Substitutions in a minibinder designed against a Sphaerobacter N-acetyltransferase domain-containing protein

Target sequence: MQAVYLTGPTVYLRAMVEDDKHHAAAWFDSRFPVNAARAEAFLKEKLQGDPWDARWHLLAIVRRSDEAVVGSCRIEFGKQTASLRFHMAPWLDDADVLRAEALELVVPWLRDEHELLVITVEIAADEQRTLAAAEAAGLKAAVRMREAIARAGHRVDLLIYQAVDPKVEADHA

Starting binder sequence: MWEELAEVEVDDDGRVDVSEVFDDDGDVLKFRDAEFPNNDGRSSLYLQFGDYLIALVLSGNKLTIYRRELN

Predicted starting complex, target first:
Amino acid sequence: MQAVYLTGPTVYLRAMVEDDKHHAAAWFDSRFPVNAARAEAFLKEKLQGDPWDARWHLLAIVRRSDEAVVGSCRIEFGKQTASLRFHMAPWLDDADVLRAEALELVVPWLRDEHELLVITVEIAADEQRTLAAAEAAGLKAAVRMREAIARAGHRVDLLIYQAVDPKVEADHA
Amino acid sequence: MWEELAEVEVDDDGRVDVSEVFDDDGDVLKFRDAEFPNNDGRSSLYLQFGDYLIALVLSGNKLTIYRRELN
Repeated sequence: MQAVYLTGPTVYLRAMVEDDKHHAAAWFDSRFPVNAARAEAFLKEKLQGDPWDARWHLLAIVRRSDEAVVGSCRIEFGKQTASLRFHMAPWLDDADVLRAEALELVVPWLRDEHELLVITVEIAADEQRTLAAAEAAGLKAAVRMREAIARAGHRVDLLIYQAVDPKVEADHA
Repeated sequence: MWEELAEVEVDDDGRVDVSEVFDDDGDVLKFRDAEFPNNDGRSSLYLQFGDYLIALVLSGNKLTIYRRELN
């Protein structure tokens, strides 16, 4: 199987591998505190390959300077759509910068490698660099979901950004 | 081909509460406390629902909901 490999100045993205189970705190996106056993089971099932579940991919975001896994990018495909979600290790001081770089690598790749009508990215309103990267990549803000994201002691809005194939844009109908 | 399903009035901030739009096809769209930030005239959101692409298009104070089949 050909591995996905997208290289930027600070990070690169690659397909997850079995040894990544040892770094689950960095890449495993869970609504609850990281559970190493659940992360290992999740990764094992994904890597074993379910022939009926080819709809999504998980990429590791790796920092080039020290080869540390610093997050993940999940790509979920519909029939002619893709949805991106980023998760960055919670201890990073520069998570927003690294996420932005990863987004700038993935979006052009999706456009070049797939015939997609819609690409969607969910971005927290306080992730300024990632928002700027989405706009630079040609995505537009579509909707603001008020107070959808919990932070320590407060809530943050969720922004949905999309790139839409002009031929199918409904406001031309 | 796009088919119009519904029109919903939105408030001055572009906020809309959207209840269930689809019937027994098993597709449910629920949308609460959403704000459409491009109030300079138009904004849009595209969602996949089963074999359909759903477009929510804000123009003025009217949110129009469209559907088309995916190939």

The target site comprised strand residues including V118, K140 to M145, I160, Q162 and V164, a loop-to-strand segment from G78 to T81, and a helical end around V168 to H172. All structures and binding effects described here were predicted by computation, not measured. Each trial was compared with the parent sequence, the best design up to that point, which changed only where stated.

In trial 1, F31E/D33V/L45K gave a poorer predicted binder. Binder F31 and L45 had packed against target V143, and D33 had formed a salt bridge with target R146. The variant could not be placed reliably, but putting charges against a nonpolar surface may have been costly.

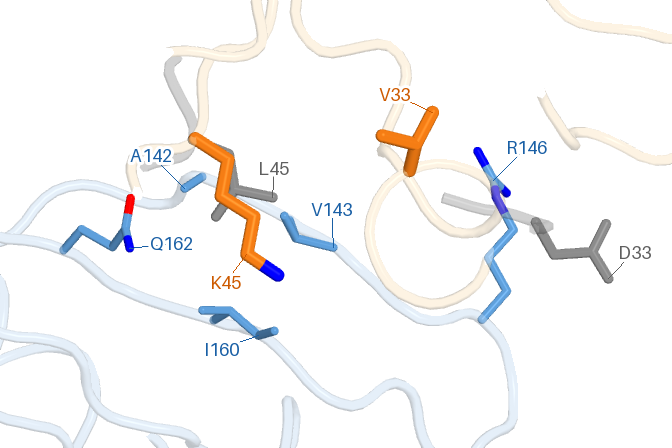
L45K and D33V near target A142, V143 and R146, with old side chains gray, new ones orange and target residues blue. The close-ups each come from a single predicted structure, whose polar contacts are dashed; the discussion ignores those that don't recur across predictions.

In trial 2, M1S/L45F was predicted to bind more tightly and became the parent sequence. Position 1 made no lasting contact. On the binder's second strand, F45 kept the leucine's contacts with target A142 and V143 and also reached I160 and Q162, suggesting that the larger ring filled this patch better.

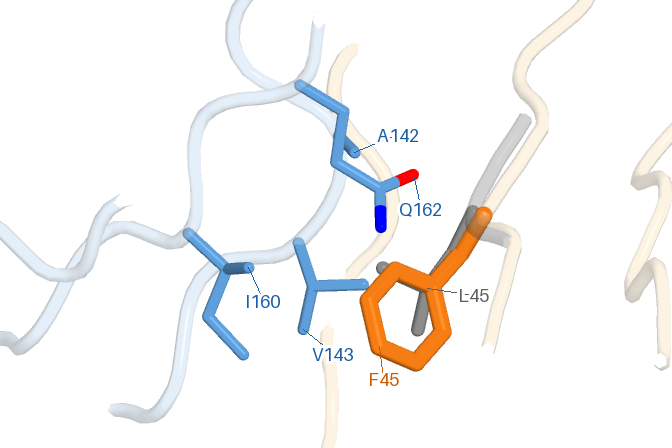
L45F with target A142, V143, I160 and Q162.

Trial 3, D33W/Y46H, was predicted to destabilize the complex. Binder loop position 33 only grazed the target as either residue. H46 still packed on target V118 and V164 but lacked the tyrosine's hydrogen bond to the A170 backbone, perhaps because histidine is shorter.

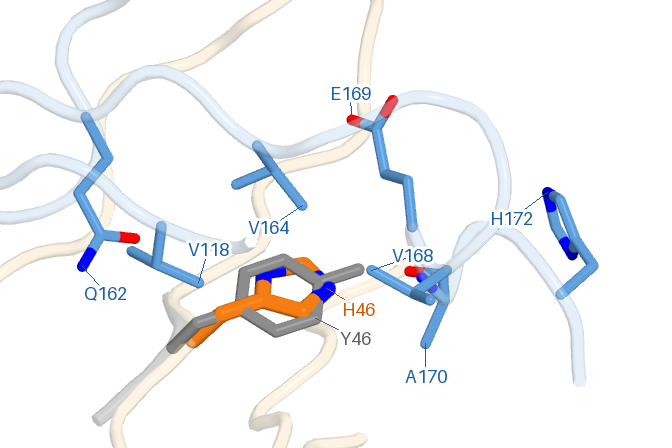
Y46H with target V118, Q162, V164 and A170.

A34E/Q48R, in trial 4, was predicted to bind more weakly. Binder loop position 34 lost its packing on target M145. R48 lost the glutamine's hydrogen bonds to target T81 and the K79 backbone, and its positive charge probably sat poorly beside that lysine.

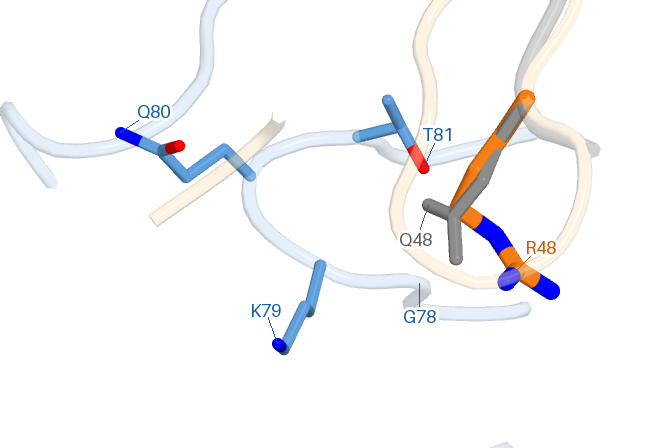
Q48R beside target G78 to T81.

Trial 5 introduced W2Q/R68F, a poorer predicted binder. Binder W2 had packed on target V168 and A170 and hydrogen-bonded to the V168 backbone, whereas Q2 touched only D171. F68 packed on V168 as arginine had, making the missing tryptophan the likelier cause.

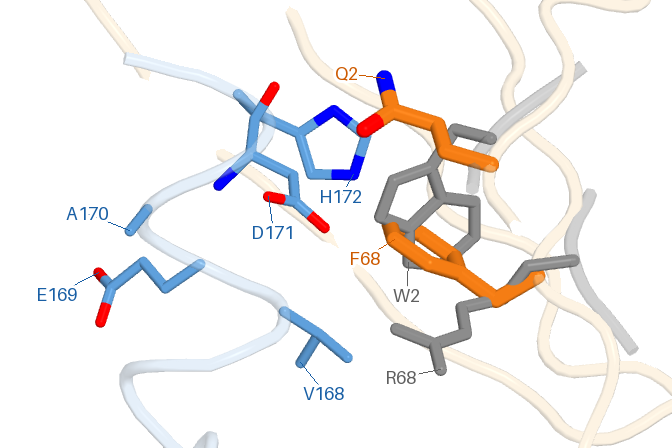
W2Q and R68F near target V168, A170 and D171.

In trial 6, P37V/Q48E was predicted to stabilize the complex, and both substitutions entered the parent sequence. Binder V37 kept the packing on target A141 to V143 and added a backbone hydrogen bond with A142, plausibly through the amide hydrogen that proline lacks. E48 retained the glutamine's hydrogen bonds, added one to the target Q80 backbone and placed a negative charge near K79. Either change could account for the gain.

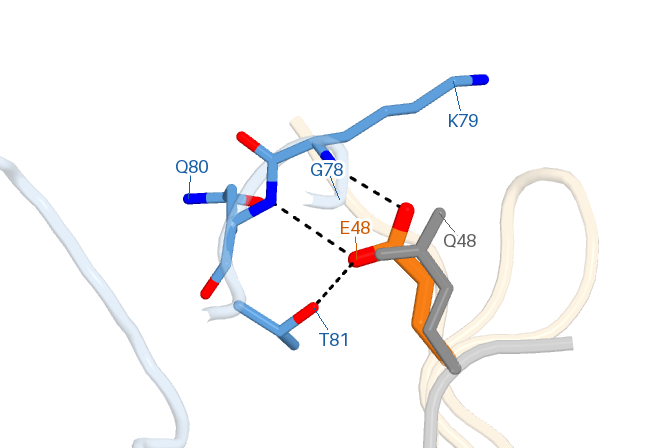
Q48E with target G78, K79, Q80 and T81.

F45S/L53I, in trial 7, was predicted to bind much more weakly. Serine barely reached the patch that binder F45 had covered, and I53, on the third strand, gave up the leucine's packing on target L117 and V118. Both changes apparently removed nonpolar contact.

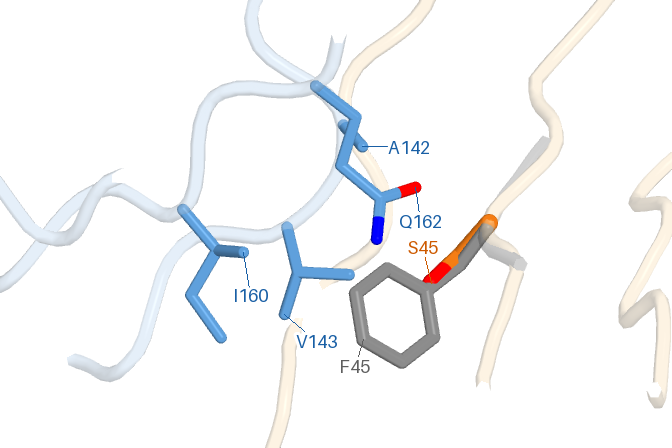
F45S facing target A142, V143, I160 and Q162.

Trial 8, A6K/F22L/F31Y, yielded a better predicted binder and a new parent sequence. Binder positions 6 and 22 had no steady target contact. Y31 packed on target I160 instead of V143, while binder A34 settled on V143 and K30 formed a salt bridge with target E122. This loop rearrangement may explain the gain, though no substitution was isolated.

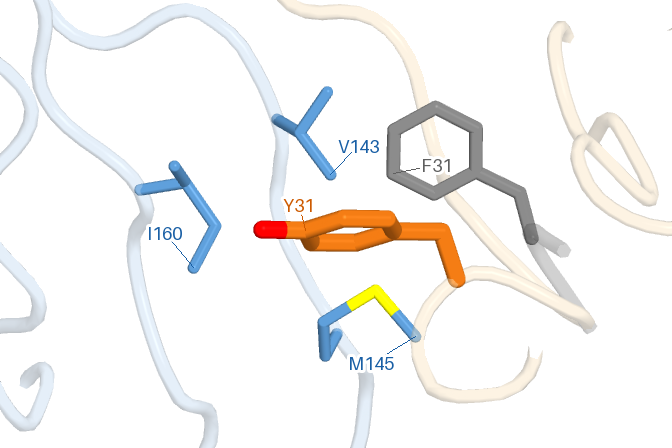
F31Y with target V143, M145 and I160.

In trial 9, W2F/R15L was predicted to destabilize the complex greatly. Binder F2 kept the packing on target V168, D171 and H172 and made a backbone hydrogen bond to D171, but lost the one to V168. L15 dropped the arginine's like-charge contact with target R146. The K30 salt bridge and A34 packing also disappeared.

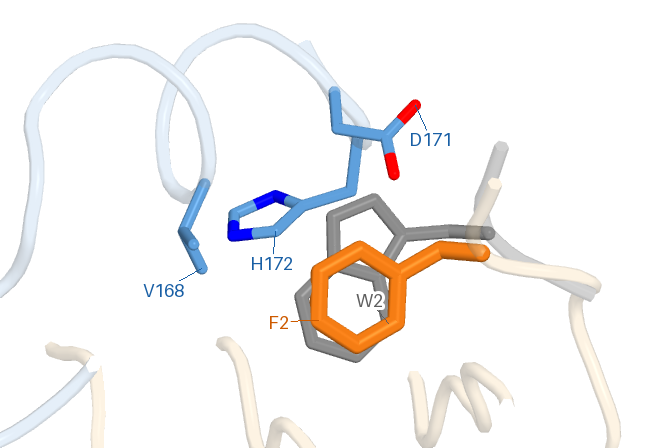
W2F with target V168, D171 and H172.

R15L/D33I/N38D, in trial 10, was a far poorer predicted binder. None of the new loop residues made steady target contact, and their predecessors had made little. Binder K30, Y31 and A34 lost their contacts, suggesting an indirect effect on the loop's shape.

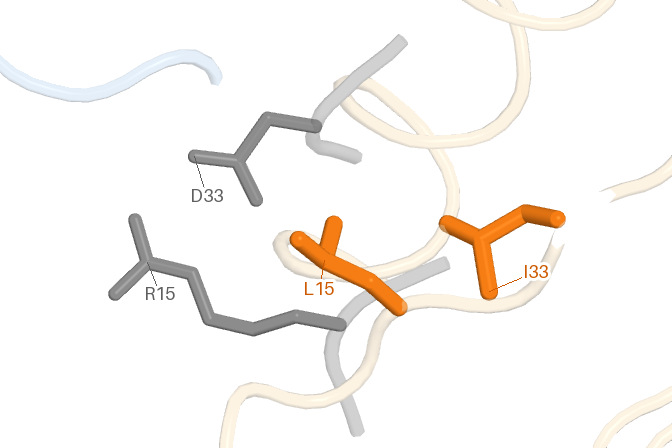
D33I and R15L, with the old binder overlaid on the new pose and no target residue near enough to draw.

For trial 11, W2F/A55R, the prediction was weaker binding. Binder A55 had only brushed target H172, whereas R55 hydrogen-bonded to the V168 and D171 backbones. F2 again lacked the bond to V168, consistent with a role for tryptophan's ring NH, and the K30 and A34 contacts were again lost.

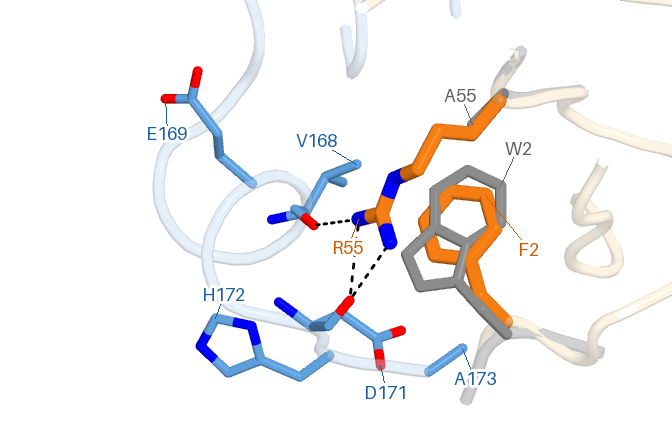
W2F and A55R near target V168, D171 and H172.

Trial 12, Y46F/A55S/V57Q, was predicted to destabilize the complex. Binder F46 preserved the packing but, lacking a hydroxyl, lost the hydrogen bond to target H172. S55 bonded to H172 instead and Q57 packed against it, apparently without compensating. The salt bridge from binder R68 to target D171 also broke.

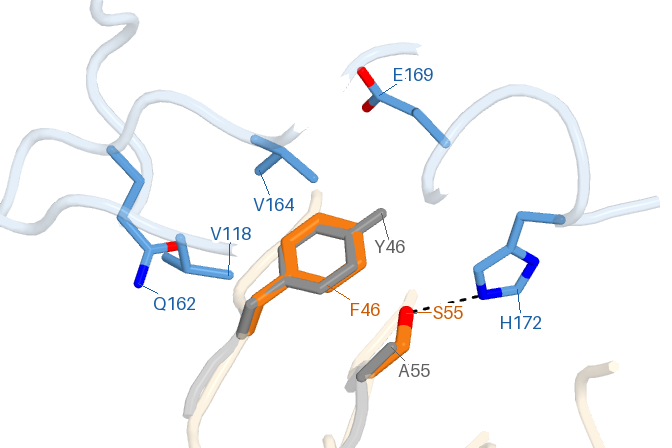
Y46F and A55S with target V118, V164 and H172.

In trial 13, R15L/A34V left predicted binding essentially unchanged. Binder V34 packed on target V143 as alanine had, and L15 again made no contact with R146. R15L alone therefore seemed unlikely to explain the large losses in trials 9 and 10.

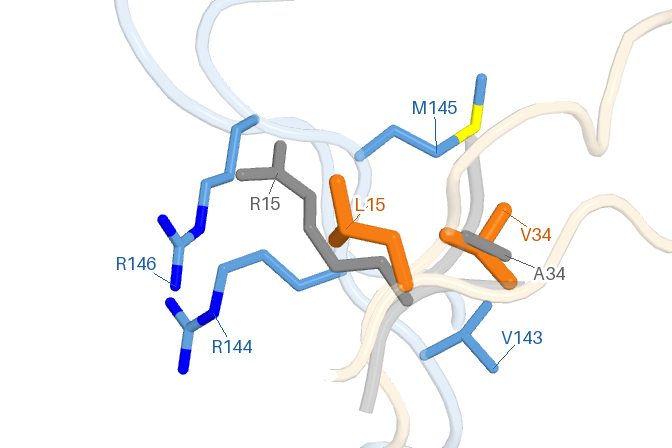
A34V and R15L near target V143 and R146.

E35L/Y46H, in trial 14, was predicted to bind far more weakly. Binder L35 kept the backbone hydrogen bond with target R144 but could not replace the glutamate's salt bridge to R146. H46 lost both the packing and the hydrogen bond that tyrosine had made with target H172.

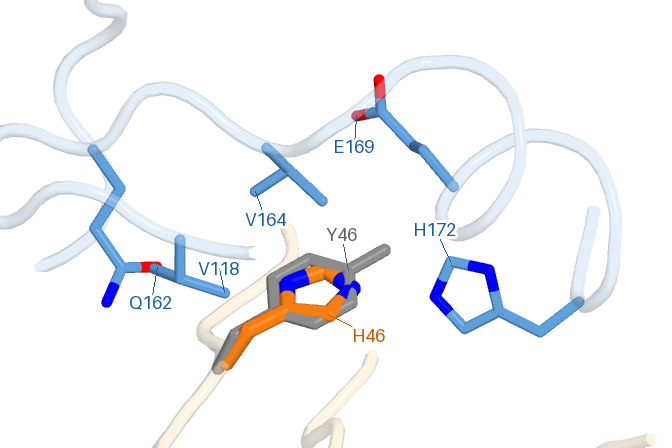
Y46H with target V118, V164 and H172.

Trial 15, A34V/A55R, was about as good a predicted binder as the parent sequence. Binder V34 stayed on target V143. R55 hydrogen-bonded to the target D171 backbone while binder Y46 lost hold of H172, possibly an even trade. This made W2F the likelier liability in trial 11.

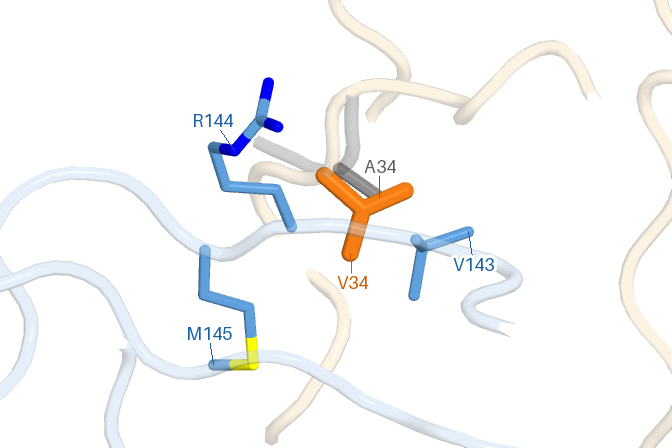
A34V beside target V143, R144 and M145.

In trial 16, F45Y/Y46F/N71Q was predicted to destabilize the complex severely. Binder Y45 touched target A142 and I160 as well as V143 and Q162, but may have buried its hydroxyl unfavorably. F46 again lost the H172 hydrogen bond, while Q71 kept the backbone bond to target Q80. Binder K30, Y31 and A34 lost their previous partners.

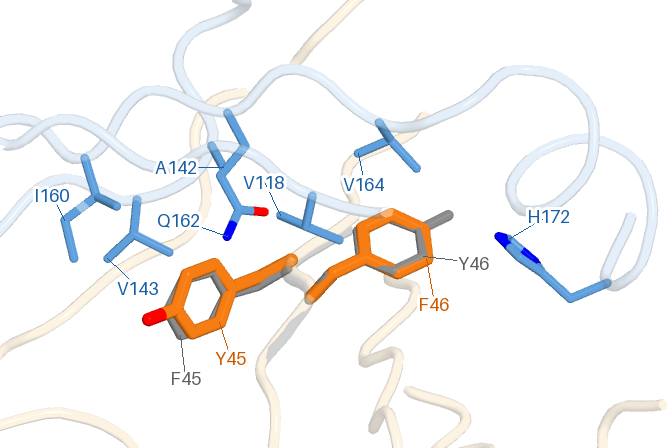
Y46F and F45Y with target V118, V143, I160 and H172.

Trial 17, R15F/F36Y, produced a much poorer predicted binder. Binder F15 left target R146, and Y36 packed on V143 as phenylalanine had. Binder A34 and N39 lost their packing and R68 its salt bridge, but the substituted residues' own contacts did not explain so large a drop.

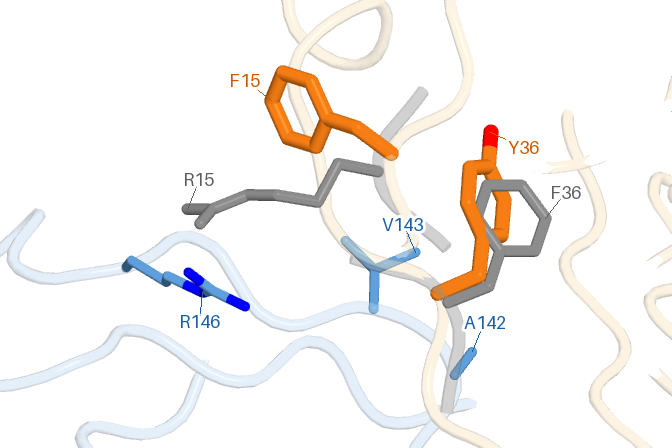
F36Y and R15F near target A142, V143 and R146.

The best design was that of trial 8, carrying M1S/A6K/F22L/F31Y/P37V/L45F/Q48E. It was a far better predicted binder than the starting design, with a confidently modelled interface.

Final binder sequence: SWEELKEVEVDDDGRVDVSEVLDDDGDVLKYRDAEFVNNDGRSSFYLEFGDYLIALVLSGNKLTIYRRELN

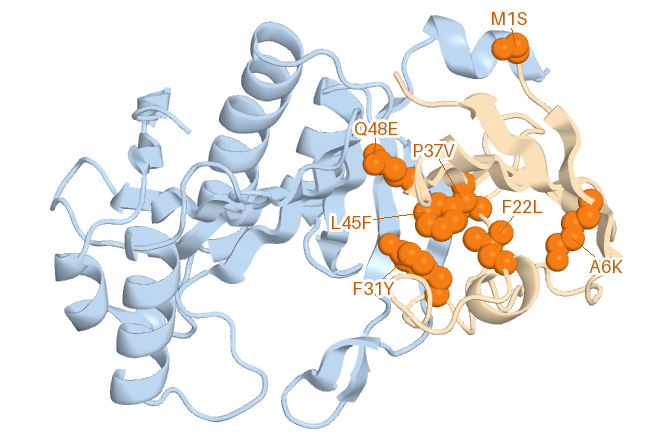
The final complex, with the target pale blue, the binder pale orange and side chains that differ from the start as orange spheres.

Because substitutions were made in groups, the preferences at individual positions remained inferences. Around target V143, the predictions favored nonpolar side chains: phenylalanine at binder positions 36 and 45 and alanine or valine at 34, with Y31 on nearby I160. They favored a binder loop bonded to the target strand through the backbones of E35 and V37, and leucine at 53 against target L117 and V118. At the target's helical end, they favored binder W2 and Y46, large aromatics that could both pack and donate hydrogen bonds. Complementary charges surrounded these patches, with binder E35 near target R146, E48 and D51 near K79, K30 near E122 and R68 near D171.

The predictions disfavored designs with a small, charged or hydroxyl-bearing residue at binder position 45, arginine at 48, leucine at 35, or the tested replacements for W2 and Y46. They also tended to disfavor changes, even away from the interface, that loosened the binder loop from K30 to N39.